A tyrosine flanked by acidic and glycine-containing stretches marks one loop of deoxyuridine 5'-triphosphate nucleotidohydrolase, the enzyme that breaks down dUTP. A deuterostome form of this enzyme is the target here, and the binder is a nanobody of 124 residues.

Target sequence: MPCSEDIAAVSPSKRARPSEAPQRLRFMRLSEHATAPTRGSALAAGFDLYSAYDYTIPPMEKALVKTDIQIALPSGCYGRVAPRSGLAAKHFIDVGAGVIDEDYRGNVGVVLFNFGKEKFEVKKGDRIAQLICERIYYPEIEEVQGLEDTERGAGGFGSTGKN

Starting nanobody: QVQLVESGGSLVQPGGSLRLSCAASGRTFFLYRMGWFRQAPGKEREFVAAIDFFGETTNYADSAKGRFTLSRDNTKNTVYLQMNSLKPDDTAVYYCAAGEGQGASVGESSYAYWGQGTQVTVSS

In silico complex, binder last:
Amino acid sequence: MPCSEDIAAVSPSKRARPSEAPQRLRFMRLSEHATAPTRGSALAAGFDLYSAYDYTIPPMEKALVKTDIQIALPSGCYGRVAPRSGLAAKHFIDVGAGVIDEDYRGNVGVVLFNFGKEKFEVKKGDRIAQLICERIYYPEIEEVQGLEDTERGAGGFGSTGKN
Amino acid sequence: QVQLVESGGSLVQPGGSLRLSCAASGRTFFLYRMGWFRQAPGKEREFVAAIDFFGETTNYADSAKGRFTLSRDNTKNTVYLQMNSLKPDDTAVYYCAAGEGQGASVGESSYAYWGQGTQVTVSS
Repeated sequence: MPCSEDIAAVSPSKRARPSEAPQRLRFMRLSEHATAPTRGSALAAGFDLYSAYDYTIPPMEKALVKTDIQIALPSGCYGRVAPRSGLAAKHFIDVGAGVIDEDYRGNVGVVLFNFGKEKFEVKKGDRIAQLICERIYYPEIEEVQGLEDTERGAGGFGSTGKN
Repeated sequence: QVQLVESGGSLVQPGGSLRLSCAASGRTFFLYRMGWFRQAPGKEREFVAAIDFFGETTNYADSAKGRFTLSRDNTKNTVYLQMNSLKPDDTAVYYCAAGEGQGASVGESSYAYWGQGTQVTVSS
């Protein structure tokens, strides 16, 4: 850690304090096989998720990977399970079923699809996905007879005015 | 997308047992949370039970707790509702439902796909 002698009075002035943000991702391990979620850097979009077990995924097949953690998402958030860019780019691994509802308390799962030509091995403790806490609205749904811009929506910016 | 077909509904006596099955078509069954809802004549459809996509976490309506057990078999693309100690108040059409996401949601809006229903009648 750089000591304060290099970092003059300007450095400490205007950053947000972590302790002022009450939002936390709380978790528990469901077994000894779980690895705690981690953030790769202070500003990483998500928390790394780790496999609790070994899996072999043949080409064009899938695996339902257990993390053996349960989570409590911050209020107003859902959890998005997203691919790691390295797995997608190098191994053709994608993630499915990536929505975790705010009230879910079960084992956090990661569905991996292997779209590659080679089998893909997952070892216990491997990073397999990331969990992003995303803030959303929970609107009530209303059926209506029509929308204000239904025809304009189909042609509102260019189709009706320019053609 | 998934098509759901319920089976196993029948006439049973009070105190009896019945097992409902819901077969799902397609290769995406493992992506879905699954639920059972029911609708008695003249009543709103109500939640009965739900199960997460691993088949490990379940939620039950108060009327079902202790009597009904929900399970799923992802290798057979099938969800089962075991109903024990049946009562006349359990008489309804039972609907299987599927929605994307991992949790065992109790809300109808969490389910995009629905079966046509199977009739359960409990009478002496």

All structures and outcomes below are a model's predictions, and none has been checked by experiment. Residues are numbered sequentially along each chain, not by an antibody scheme. Each candidate is made from the current lead and compared with it. The first lead is the starting nanobody, which the model cannot place on the target with confidence.

What happens when the binder receives R33L in CDR1 and F54E in CDR2? Predicted binding is reduced. The pair removes a positive charge and trades an aromatic ring for a negative one. Neither design has a reliable placement, so contacts cannot explain the loss, and both edits are dropped.

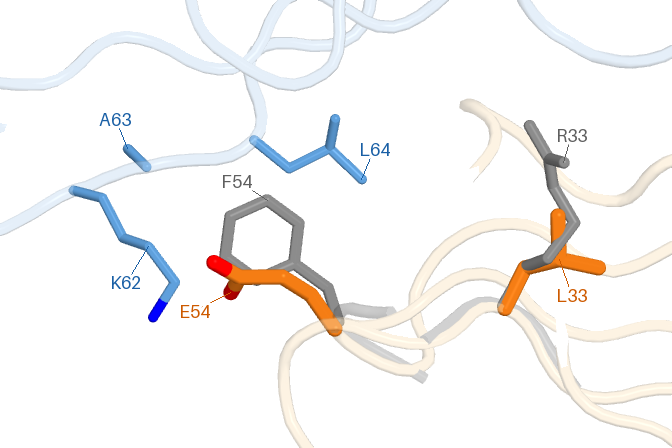
R33L and F54E near target K62, A63 and L64, with the old binder laid onto the new pose, old side chains gray, new ones orange and target residues blue. Dashes in these pictures mark polar contacts in a single prediction; the text follows the consensus of the predictions, so the two can differ.

How does Q102Y, in the binder's CDR3, compare? This candidate is less likely to bind, by the model. Tyrosine replaces a slim, flexible amide with a bulky ring, but the pose remains too uncertain to show what that costs. Glutamine stays.

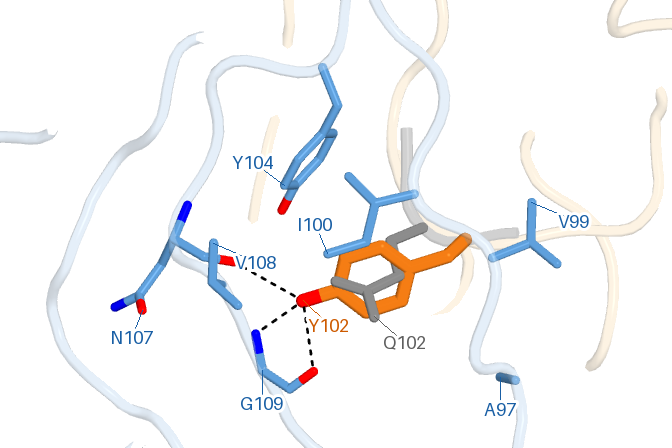
Q102Y with target A97, V99, I100, Y104 and G109.

What about G103S, one position along? It is inferior by the score. Serine restricts the backbone more than glycine does, which may matter in this loop, though there is still no dependable pose to inspect. The edit is set aside.

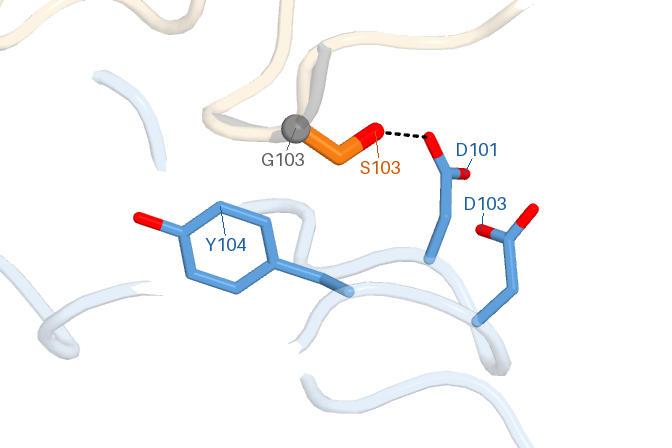
G103S beside target D101, D103 and Y104.

What does F54Q do in CDR2? Predicted binding is weaker, and the placement is still unresolved. Both polar replacements tried here have now appeared in losing candidates, a tentative sign that the position prefers a hydrophobic side chain. The starting design remains the current lead.

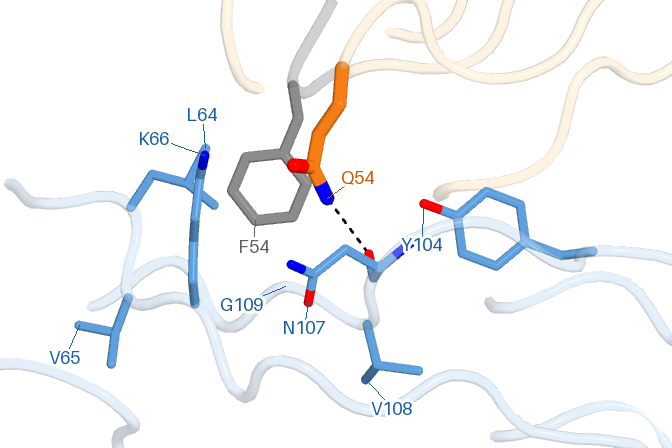
F54Q among target L64, K66, Y104, N107 and G109.

How does the binder respond to V106T in CDR3? Predicted binding is essentially unchanged. Threonine has nearly the shape of valine, with a hydroxyl in place of a methyl group, and the model is no surer where the binder sits. Valine is kept.

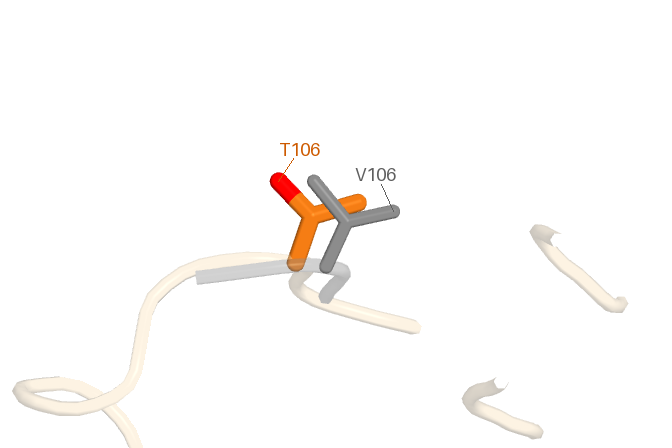
V106T, with no target residue near enough to draw.

And S105G, at the neighboring position? Predicted binding is greatly improved. A defined pose now emerges, yet the new glycine makes no consistent contact with the target. The benefit is presumably indirect: glycine allows backbone angles that serine disfavors, and may let CDR3 take a shape that fits. This candidate becomes the current lead.

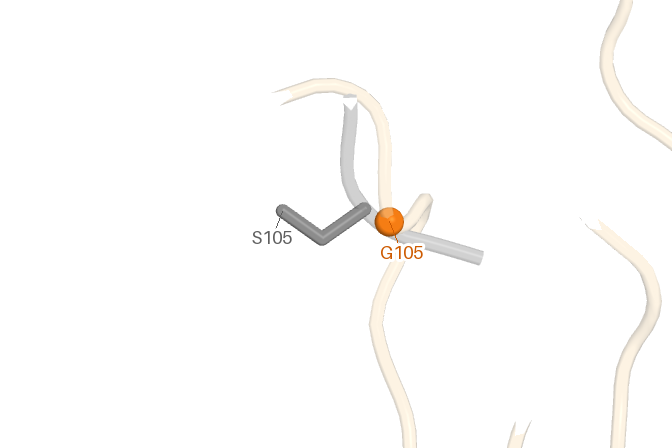
S105G, with no target residue within drawing range.

What follows from F30V in CDR1 together with A104V in CDR3? The candidate is more likely to bind, by the model. Binder F30 lay against target K62, V111 and F113, whereas the smaller valine keeps only K62. Binder position 104 gives up its contact and backbone hydrogen bond with target D103 and now just grazes target Y104.

Elsewhere, the backbone of binder R27 gains a hydrogen bond to target K62, and binder L31 reaches target F113, while binder F53 loses target V111. Removing the ring may let CDR1 settle differently against the strands, but the two edits cannot be judged apart. Both are carried forward.

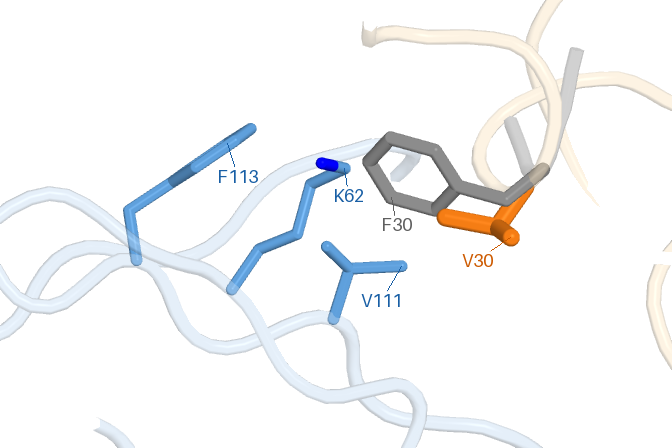
F30V with target K62, V111 and F113.

What is the effect of L31W in CDR1 with G103R in CDR3? Predicted binding is far weaker. In the current lead, binder L31 rests on the hydrophobic target residues V111 and F113, and binder G103 brushes target D101 and Y104. With both side chains much enlarged, the model can no longer place the binder reliably. Crowding at either spot could be responsible, and neither edit is kept.

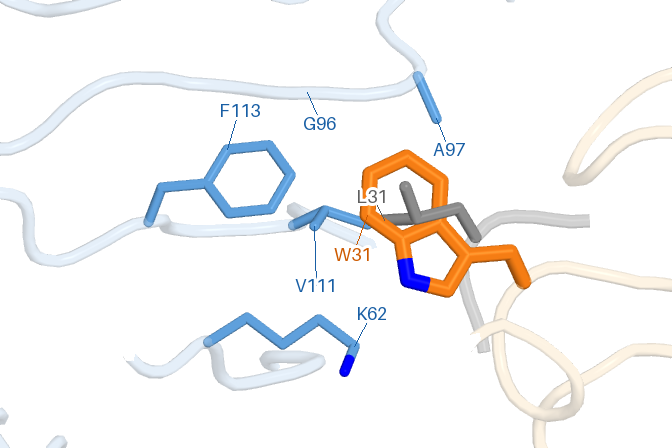
L31W near target K62, G96, A97, V111 and F113.

How do F54I in CDR2 and G101P in CDR3 fare together? They are far inferior by the score. Binder F54 had spread across target L64, V65, K66, N107, V108 and G109, while binder G101 lay lightly against target A97 and V99. The pose now becomes uncertain. Isoleucine offers less surface than phenylalanine, and proline locks a previously flexible backbone, but this candidate alone cannot say which matters. The current lead stands.

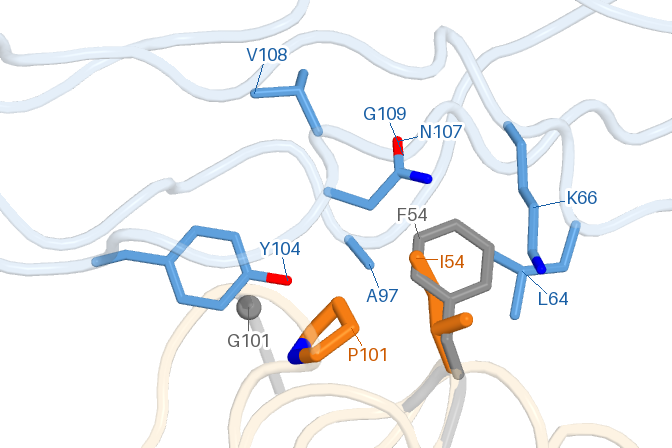
F54I and G101P near target L64, K66, A97, Y104 and N107, with the variant laid onto the earlier design's pose.

What if the binder takes L31R and G103P? It is much less likely to bind, by the model, and loses its defined placement. Arginine brings a charge to where leucine met target V111 and F113. Proline stiffens CDR3 where glycine passed close to target D101 and Y104. Either could plausibly disrupt the fit, and both are discarded.

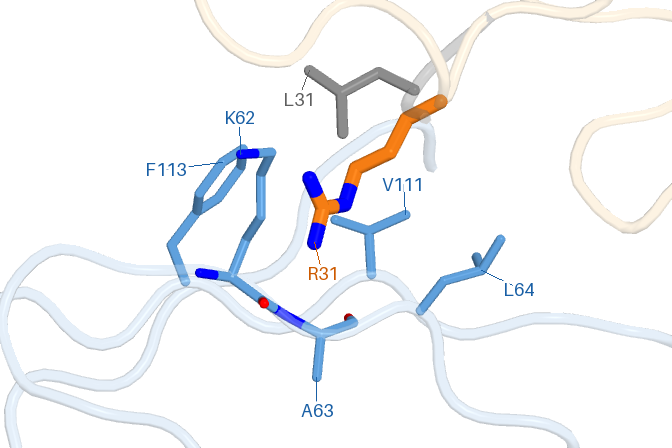
L31R near target K62, L64, V111 and F113, with the variant laid onto the earlier design's pose.

Where does F53T in CDR2, combined with G103I, leave the design? Predicted binding is sharply reduced, and no trustworthy pose remains. Binder F53 covered target L64, A97 and G109, a nonpolar surface that a small, polar threonine would cover poorly. Isoleucine adds a branched side chain beside target D101 and Y104. Every replacement of binder G103 has been in a losing candidate, which suggests glycine is valuable there, although only serine was tried alone. The current lead is retained.

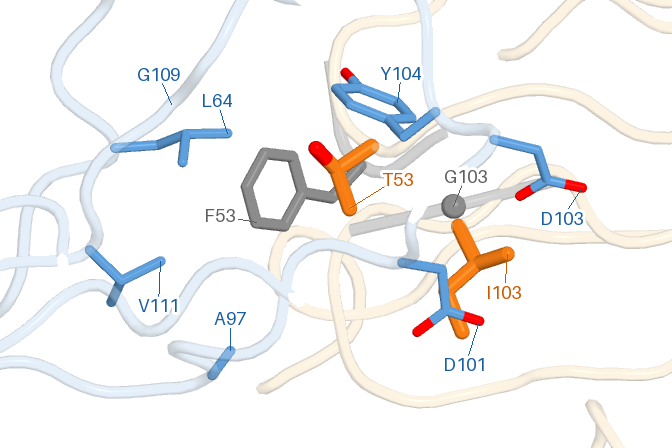
F53T and G103I with target L64, A97, D101, Y104 and G109.

What comes of making both CDR2 phenylalanines isoleucine, F53I and F54I? Predicted binding is stronger. Binder position 53 keeps target L64 while releasing A97 and G109, and position 54 narrows its reach to target L64, K66 and N107. Meanwhile, binder V30 picks up target V111, and binder E56 gains a hydrogen bond to target N107.

The isoleucines stay hydrophobic but take less room, which may let their neighbors approach the target. Neither earns the credit alone. Since F54I is tolerated here, G101P looks the likelier cause of the earlier loss, though position 53 also differs. This candidate is the new lead.

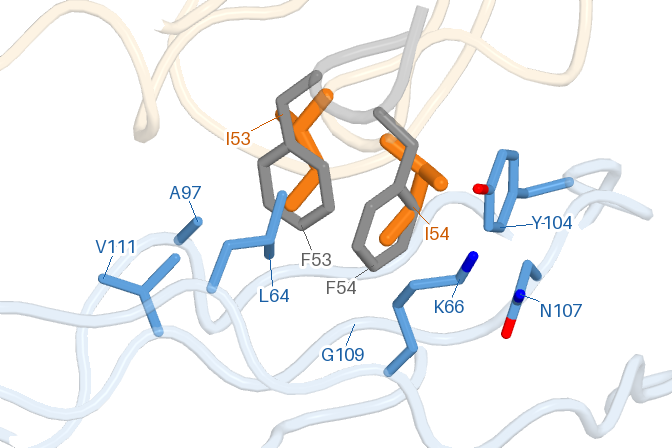
F53I and F54I with target L64, K66, A97, N107 and G109.

What does G101N do in the binder's CDR3? Predicted binding is reduced. Glycine only skimmed target A97 and V99, whereas asparagine sits against V99 and forms a hydrogen bond with target D101. The added contacts do not explain the result. As with proline, the cost may lie in losing glycine's backbone freedom, and glycine stays.

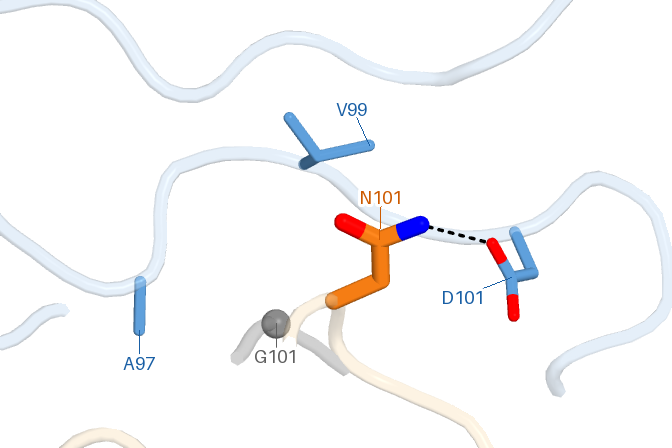
G101N beside target A97, V99 and D101.

How does I53V, which trims one carbon from a CDR2 side chain, turn out? It is inferior by the score. Isoleucine rests firmly on target L64, but valine hardly reaches it. The position seems to need enough hydrophobic length to meet that leucine, so isoleucine is kept.

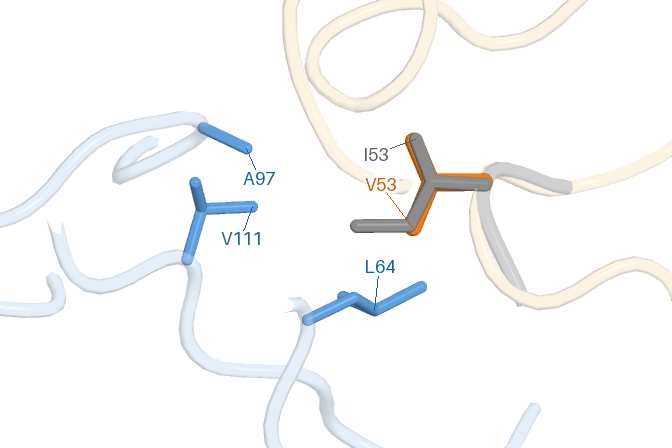
I53V with target L64, A97 and V111.

And I54Y, next door? Predicted binding is much weaker. Tyrosine retains the contacts with target L64, K66 and N107, reaches target G109 and forms a hydrogen bond to its backbone. However, binder E56 loses its hydrogen bond to target N107. That bond appeared when the CDR2 rings were removed, so a ring here may hold the loop in a less favorable position. The edit is rejected.

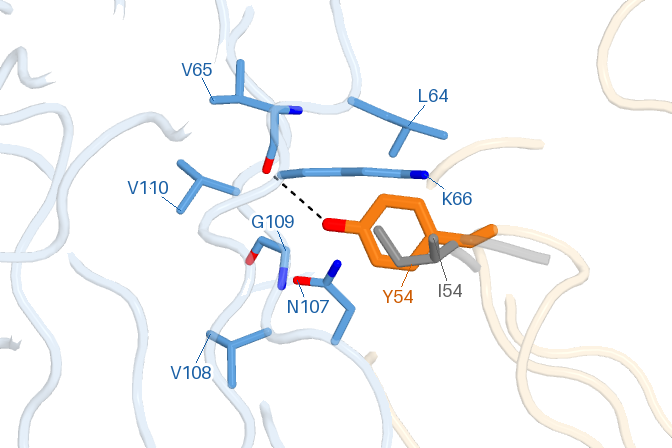
I54Y among target L64, V65, K66, N107 and G109.

What happens when R33L is paired with I53V? The candidate is far less likely to bind, by the model, and its placement becomes unreliable. In the current lead, binder R33 forms a salt bridge with target D101, which leucine cannot make, and binder I53 meets target L64. I53V alone cost less and preserved the pose, so the missing salt bridge probably accounts for the further loss. Neither edit is adopted.

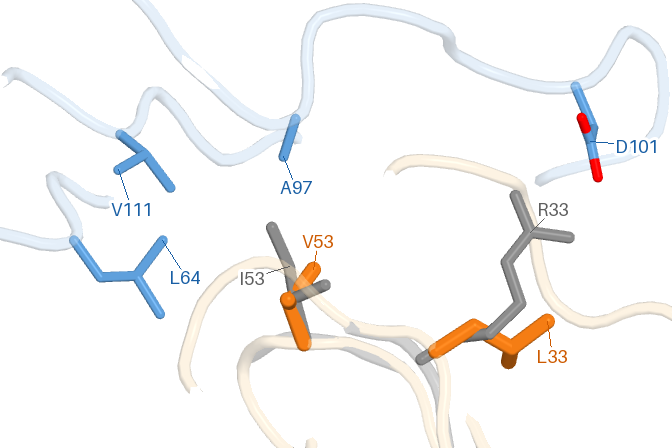
R33L and I53V near target L64, A97, D101 and V111, with the variant laid onto the earlier design's pose.

What is the result of R27S in CDR1 with D52N in CDR2? Predicted binding is greatly reduced. Serine keeps the backbone hydrogen bond to target K62, and asparagine, like aspartate, lies against target Y104 and hydrogen-bonds to it. The visible loss is elsewhere, in the bond from binder E56 to target N107. Each edit also removes a charge, but the contacts explain the large drop only partly and do not single out either edit. The current lead holds.

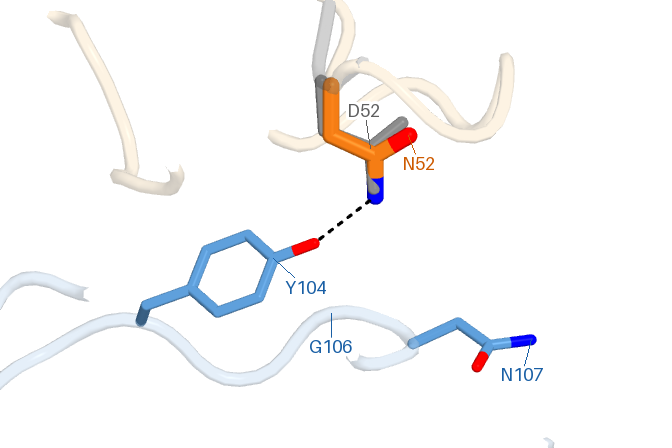
D52N with target Y104, G106 and N107.

How does E56D in CDR2 with Q102M in CDR3 compare? It is far inferior by the score, and the model loses confidence in the pose. Binder E56 makes a salt bridge with target K66 and a hydrogen bond to N107, which the shorter aspartate may struggle to reach.

Binder Q102 nestles against target I100, Y104 and G109. Its side chain hydrogen-bonds to the backbone of target A97 and G109, while its own backbone pairs with that of target V99 and D101. Methionine is similar in size but lacks the amide for those side-chain bonds. Either loss could be serious, and both edits are dropped.

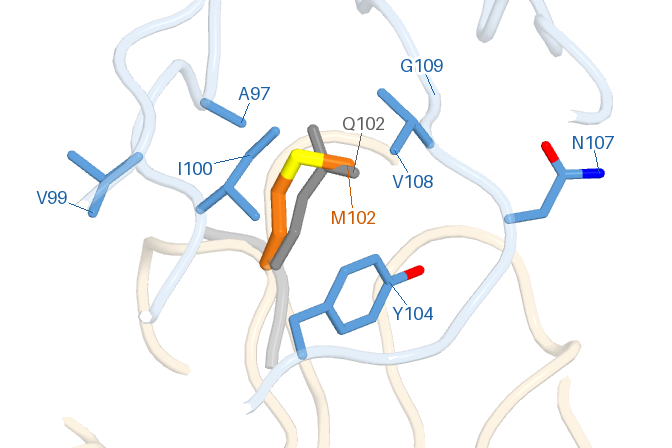
Q102M among target A97, V99, I100, Y104 and G109.

The best design overall carries F30V, F53I, F54I, A104V and S105G. Its predicted binding is far stronger than that of the starting nanobody, and its interface is modelled with confidence.

Final nanobody: QVQLVESGGSLVQPGGSLRLSCAASGRTFVLYRMGWFRQAPGKEREFVAAIDIIGETTNYADSAKGRFTLSRDNTKNTVYLQMNSLKPDDTAVYYCAAGEGQGVGVGESSYAYWGQGTQVTVSS

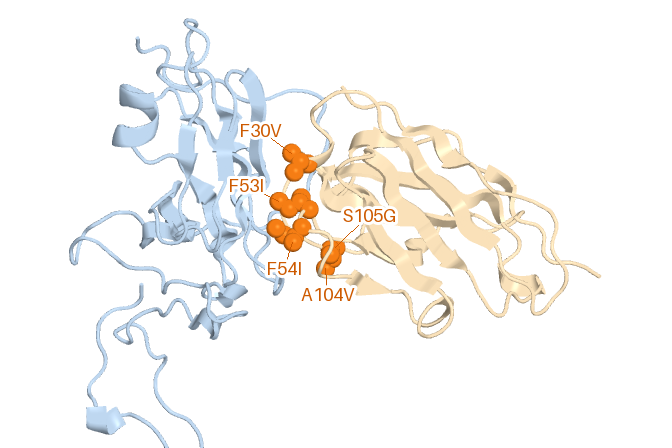
The whole final complex, with the target pale blue, the binder pale orange and side chains that differ from the start shown as orange spheres.

On the target's strands, the predictions favor medium-sized aliphatic side chains. Binder V30 meets target K62 and V111, and binder L31 covers target V111 and F113 along with neighboring G96 and A97. Binder I53 and I54 share target L64, with I54 also reaching K66 and N107. Valine appears too short at binder position 53, and tyrosine or glutamine is disfavored at 54.

Around the target's loop, the predictions favor precisely placed polar groups. Binder Q102 supplies an amide to the target backbone, R33 pairs with target D101, D52 bonds to target Y104, and E56 spans target K66 and N107. Binder T57 against target G106 and the R27 backbone at target K62 complete the interface. Shortening or neutralizing the charged residues looks risky, although those edits were tried only in pairs.

In CDR3, the predictions favor glycine at binder positions 101, 103 and 105, probably for the backbone shapes it permits. They argue against proline or bulky side chains at 101 and 103, and against adding a side chain merely because it can make another hydrogen bond.